# Designing a minibinder for a plant leucine-rich repeat protein

A tyrosine stands out at this site, offering a binder its ring, its hydroxyl and its backbone all at once. It lies on a strand of the target, an LRR domain containing protein from Cannabaceae, and our sequence may cover just one domain. The binder has 94 residues. Every structure and binding change described here is a computer prediction rather than a laboratory observation.

Target: MLHIGGQIPTFTRLTDEPLKHIKYLPNSTYIHLYQAYDGEQQHFEEDGFQTLKELLLGKLDGLKVVKIDRGALQLLEEFEVEDCLLMQEIPSNIEQLPSLKSLQIKDMPREFMAGLQPNTGSNYSKIKHITSVAIQ

Starting binder: NLPVDGLYTIIAKHNNKYYLVIIQRQGNLLRARSWIQEDDGSGEPSPFQILSSEIEIGEEEDEEDAIERLLRKNFPDDPDLADRVISFVRRRRR

Here is the predicted structure of the unmutated complex.
């Protein structure tokens, strides 16, 4: 029998804050959220996703901001964002993620991409320490 | 007694279906549970279809290959959905 931990997802609509309903699932290592959230902000708080190592946010048509609280996502090793056409900047707190070693950027807006260019991008300083950065 | 490793949580859309798939491993057992909700355009939430599957990982079997077997068992009537979920799992191997 499948163990979901101490919390069983109870939701009426999957697209209504889907990560909120699974936030306390133990031992989640890989989360892929693709085309199934219509909100403008995705907020990662300190009290959830404590074991998460990989996060993919893809084709979220309304997403403008990813907010990462101090102390959140402490074990996150890989962050991928793909095809989020209203998201103009990398999260400002991304440089504070202590375990992040891979950043995958795919099909993001031109302004998002320009901000990450070496020497000229306004946000390059936030990612220059990351071991593996792939921009496509 | 054995710890449960949360391997994957996949939340996505395929055609007119939204789905959540949770994949966990306990020892040599792989388990999946999925929640599938149709988007019929009405604005009213549809009921969830809930599916579960379990397999045993072979002693020398690759874990991702075993997860593929698990997912095909989880979605026996929707091979296109199974293929889509499998694609997220194999994304780690580039």

The binder's first strand pairs with the target's strand from Tyr30 to Tyr34. Its sheet covers the target's N-terminal region, and its second helix reaches a group of target glutamates. Each step makes one or two replacements in the baseline, the best design so far.

1. Q24D changes a glutamine in the binder's second strand that rests against target Leu2. Predicted affinity is far lower, and no reliable pose emerges. A short, charged side chain may be a poor neighbour for leucine, and aspartate also tends to destabilize strands.

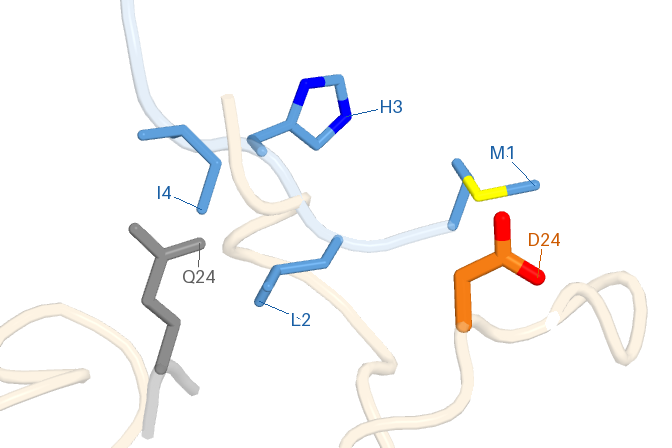
Q24D near target Met1 to Ile4, with the variant laid onto the earlier pose, the old side chain gray, the new one orange and the target blue. Only one of the repeated predictions is pictured each time, with dashes for its possible hydrogen bonds; the description keeps to bonds found in a majority of the models.

2. N74H and R84L alter the binder's two helices. Asn74 has no lasting target contact, and Arg84 only grazes target Tyr34. The pair ranks much lower. Neither new residue engages the target, while binder Gly6 loses a backbone bond to Thr29 and binder Ala12 leaves Tyr34. The damage may be indirect, through the binder's own fold.

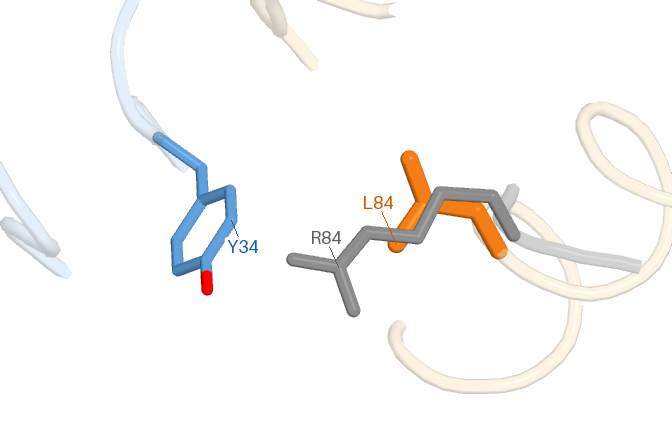
R84L beside target Tyr34.

3. K13Y replaces a first-strand lysine that pairs with the backbone of target Tyr34 and touches Gln35, while E54W replaces a binder glutamate with no steady contact. Together they are predicted to impair binding severely. The pose shifts: Tyr13 keeps Gln35 but loses the backbone bond, and Trp54 just brushes target His3. Either large ring could be disturbing the strand pairing.

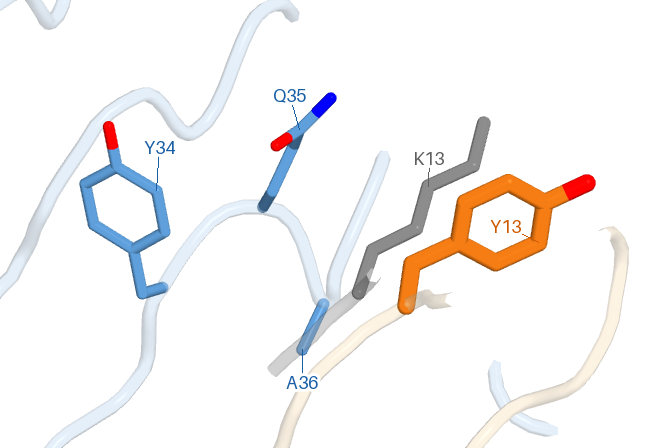
K13Y with target Tyr34, Gln35 and Ala36.

4. A12W enlarges the binder alanine lying against target Tyr34, and Q26R changes a glutamine that skims target His3. This variant is markedly inferior by the score. Trp12 still meets Tyr34, and Arg26 reaches target Leu2 and the backbone of Met1, but binder Ile11 and Leu20 both lose target Leu14. The added bulk may pry the sheet off that hydrophobic contact.

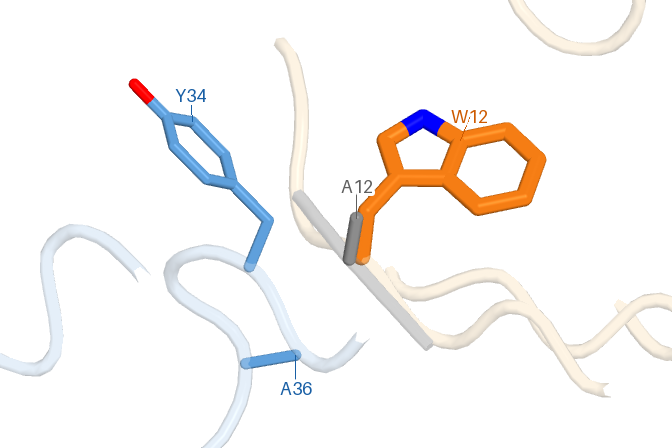
A12W next to target Tyr34 and Ala36.

5. E44A trims a binder loop residue that is scarcely in contact with target Arg13. R92E reverses the charge of a second-helix arginine that hydrogen-bonds to target Tyr30 and forms a salt bridge with target Glu54. The combination is predicted to be deleterious. Ala44 stays marginal and Glu92 loses hold of the target, plausibly because one carboxylate repels another.

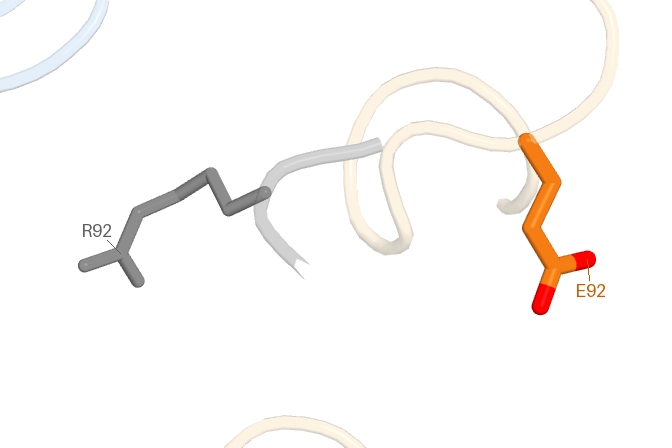
R92E, with the old binder laid onto the new pose and no target residue near enough to draw.

6. L7Q changes a first-strand leucine whose backbone pairs with target Tyr30, and E38D shortens a binder glutamate that makes no steady contact. Predicted affinity is higher, and both replacements enter the baseline. Gln7 makes backbone bonds with target Asn27, Thr29 and Tyr30, taking over Thr29 from binder Gly6, and the binder's first three residues settle onto Thr29 and Tyr30. Asp38 remains clear of the target. The rearranged strand end is the likelier cause, though neither replacement is tested alone.

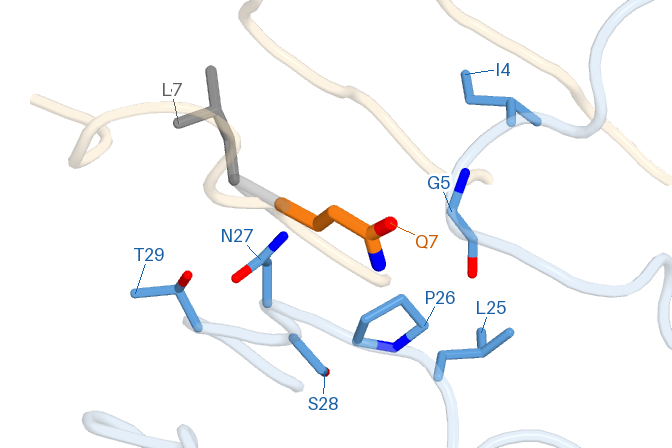
L7Q alongside target Leu25 to Thr29, Ile4 and Gly5.

7. F88M replaces a second-helix phenylalanine that lies against target His32 and Tyr34. The design ranks lower. Met88 keeps Tyr34 but loses His32, suggesting that a broad, flat ring spans these two side chains better than a flexible chain does.

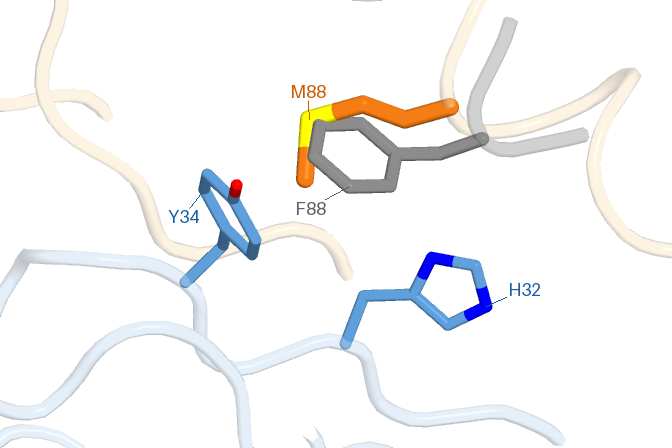
F88M facing target His32 and Tyr34.

8. Y8M removes the binder ring that touches target Tyr30, and P45Q replaces a loop proline nestled against target Thr12 and Arg13. Predicted affinity drops. Met8 still touches Tyr30, but Gln45 keeps only Thr12, and binder Gly43 loses its backbone bond to Arg13. A looser loop or poorer packing on the tyrosine could each be responsible.

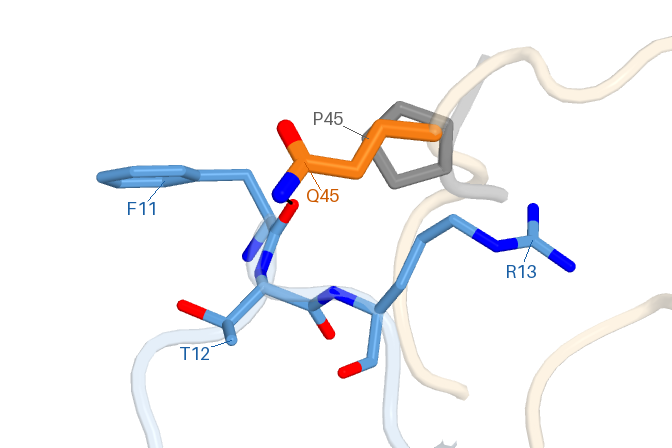
P45Q near target Phe11, Thr12 and Arg13.

9. G6D adds a side chain where the binder only lightly touches target Asn27 and Thr29. The replacement is predicted to be neutral and is not kept. Asp6 hydrogen-bonds to Thr29 and contacts Tyr30, but the binder's first three residues let go of those same partners, so gains and losses seem to cancel.

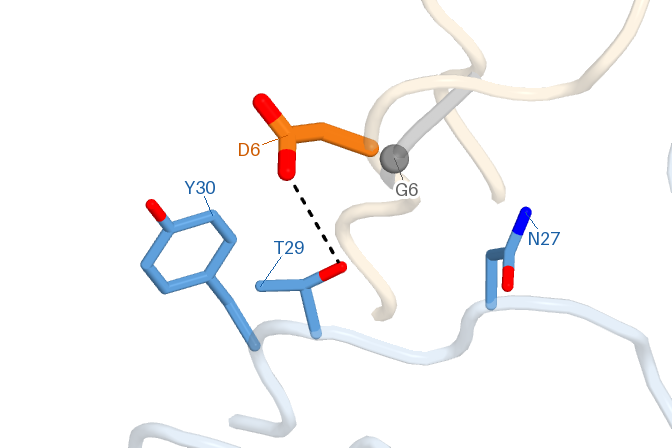
G6D with target Asn27, Thr29 and Tyr30.

10. Y18R replaces a second-strand tyrosine covering target Leu14, Thr15 and Ala36. R91K changes a helix arginine that lies on target Leu56 and forms salt bridges with Glu80 and Glu82, close to the like charge of Lys106. The result ranks far below the baseline. Arg18 keeps Leu14 and Thr15, bonds to the backbone of Ala36 and pairs with target Asp38, while Lys91 switches to target Glu54 and Glu78. The new salt bridges apparently cannot make up for the lost ring, the original arginine contacts, or both.

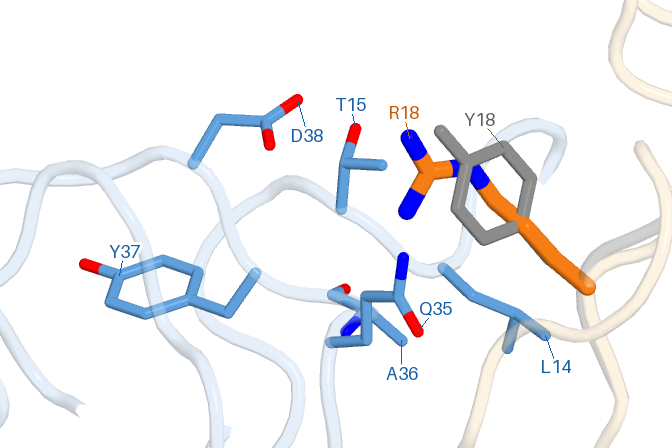
Y18R among target Leu14, Thr15, Ala36 and Asp38.

11. I11F enlarges a first-strand isoleucine set against target Leu14, Pro18 and Leu33, and R33T shortens a binder arginine lying on target Ile4. Predicted affinity falls sharply. Phe11 keeps the backbone pairing and also reaches target Thr15 and Ala36, while Thr33 nearly loses Ile4. The ring may crowd its pocket, or the lost packing may matter; the contacts alone do not settle it.

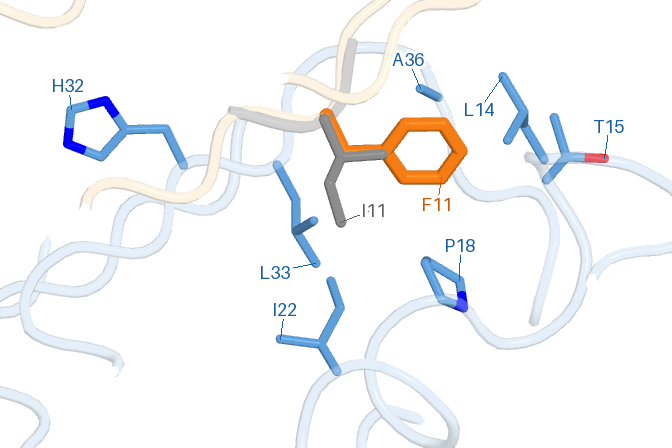
I11F surrounded by target Leu14, Thr15, Pro18, Leu33 and Ala36.

12. T9I changes a first-strand threonine that touches target Ile22 and pairs with the backbone of Tyr30 and His32. It is predicted to improve binding and joins the baseline. Ile9 retains those contacts and adds target Ser28 and Ile31. Isoleucine keeps the branched shape that suits a strand and trades a hydroxyl for hydrocarbon, which probably fills the space by the target's two isoleucines better.

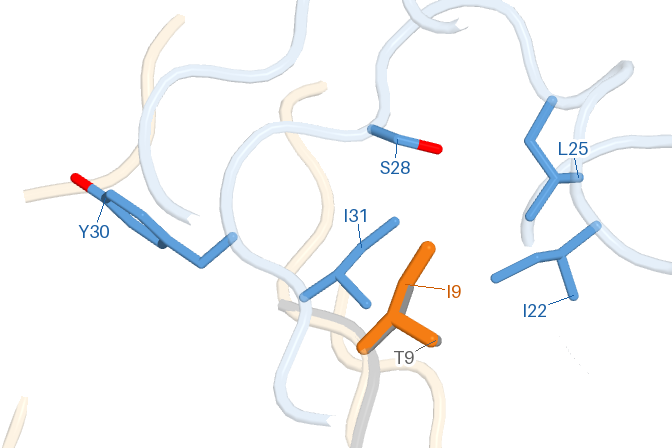
T9I with target Ile22, Leu25, Ser28, Tyr30 and Ile31.

13. D5G removes a binder side chain at the fringe of target Asn27, and Y8F takes the hydroxyl off the ring touching target Tyr30. The ranking is essentially unchanged, so the baseline stays. Gly5 remains peripheral, and Phe8 contacts both Tyr30 and His32. The hydroxyl at binder position 8 appears dispensable.

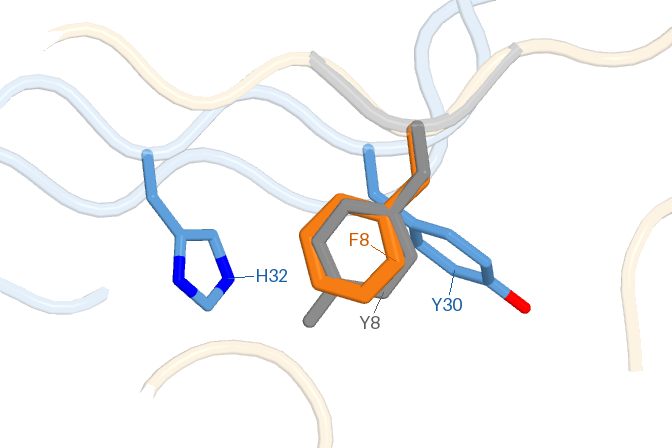
Y8F against target Tyr30 and His32.

14. Q37S shortens a third-strand glutamine that hydrogen-bonds to the backbone of target Thr12 and Leu14. The variant is inferior by the score. Ser37 makes no lasting contact, and the binder also loses the Gly43 bond to Arg13 and the Ile11 contact with Leu14. Serine is presumably too short to hold this target loop.

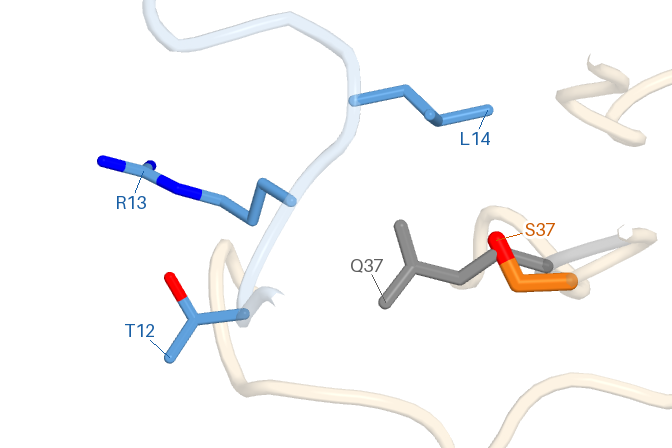
Q37S near target Thr12, Arg13 and Leu14.

15. L2F enlarges a binder leucine resting on target Tyr30, and R92K changes the arginine that engages both Tyr30 and target Glu54. The pair is predicted to impair binding. Phe2 stays on Tyr30, whereas Lys92 keeps only the salt bridge, and binder Gln7 loses one bond to Thr29. Either replacement might unsettle the packing around the tyrosine.

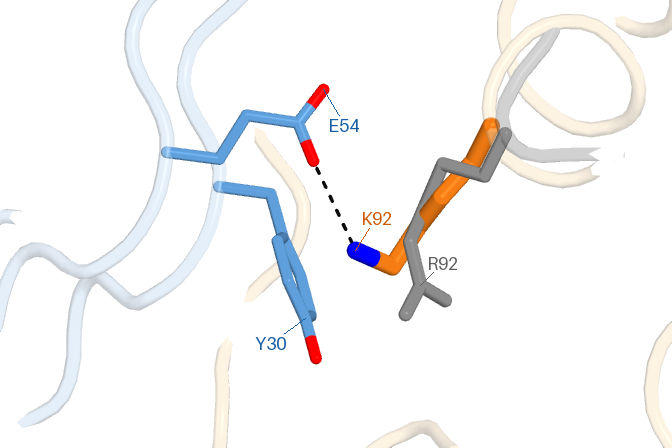
R92K with target Tyr30 and Glu54.

16. E44L swaps charge for hydrocarbon at the binder loop position that grazes target Arg13. Predicted affinity holds about level, and the replacement is not carried forward. Leu44 is just as peripheral, so its chemistry probably matters little here.

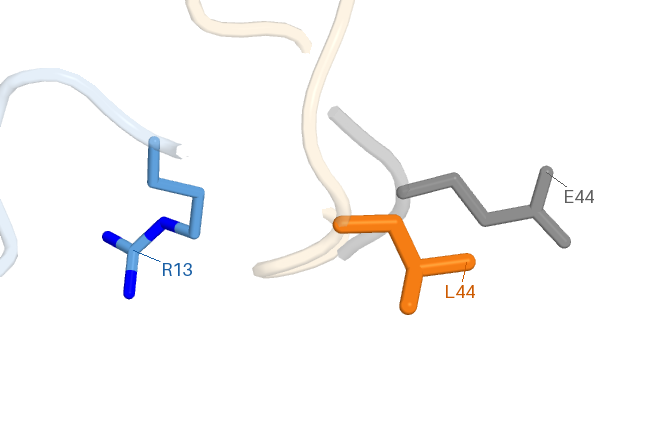
E44L beside target Arg13.

17. R33Q changes the binder arginine that lies on target Ile4 and bonds to the backbone of target Leu2. It comes with R92K, again replacing the partner of target Tyr30 and Glu54. The combination is predicted to be neutral and is not kept. Gln33 retains Ile4 without the hydrogen bond, and Lys92 hardly reaches Glu54. Lysine can therefore be tolerated, which casts some suspicion on L2F in step 15, although R33Q could be compensating here.

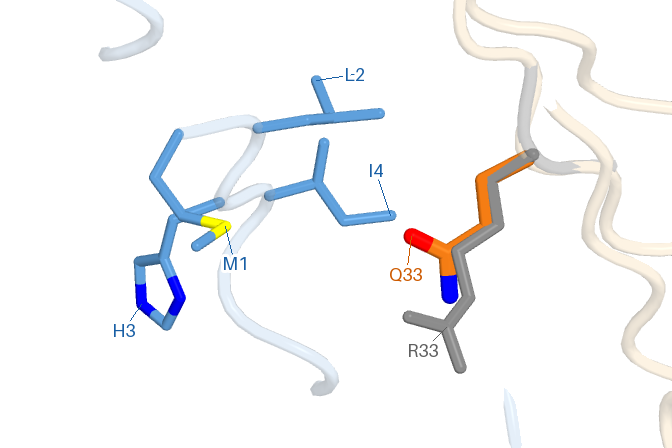
R33Q near target Met1, Leu2, His3 and Ile4.

The best design is the one from step 12, carrying L7Q, T9I and E38D. It ranks far higher than the starting binder, and its interface is predicted with confidence.

Final binder: NLPVDGQYIIIAKHNNKYYLVIIQRQGNLLRARSWIQDDDGSGEPSPFQILSSEIEIGEEEDEEDAIERLLRKNFPDDPDLADRVISFVRRRRR

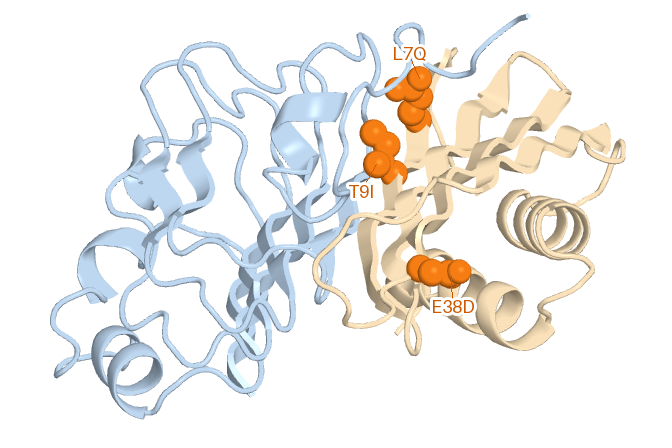
The final complex, with the target pale blue, the binder pale orange and the side chains that differ from the start as orange spheres.

The predictions favor a binder whose strand, from position 7 to 13, pairs with the target backbone from Asn27 to Tyr34. Along it they favor a branched hydrophobic residue at 9, facing target Ile22 and Ile31, and glutamine at 7, with the caveat that it arrives alongside E38D. Binder Ile11, Ala12 and Lys13 are best left alone, since every variant with a large ring at one of them ranks far lower, albeit always with a second replacement.

Around that strand, the predictions favor an aromatic ring at binder position 88 to span target His32 and Tyr34, and a glutamine at 37 long enough to reach the backbone of Thr12 and Leu14. Paired replacements give more tentative support to rings at binder positions 8 and 18, proline at 45, arginine at 91 for target Glu80 and Glu82, and a positive residue at 92. They argue against aspartate at binder position 24 and, less directly, glutamate at 92, and against accepting new peripheral contacts at the cost of the strand pairing or the packing on target Leu14.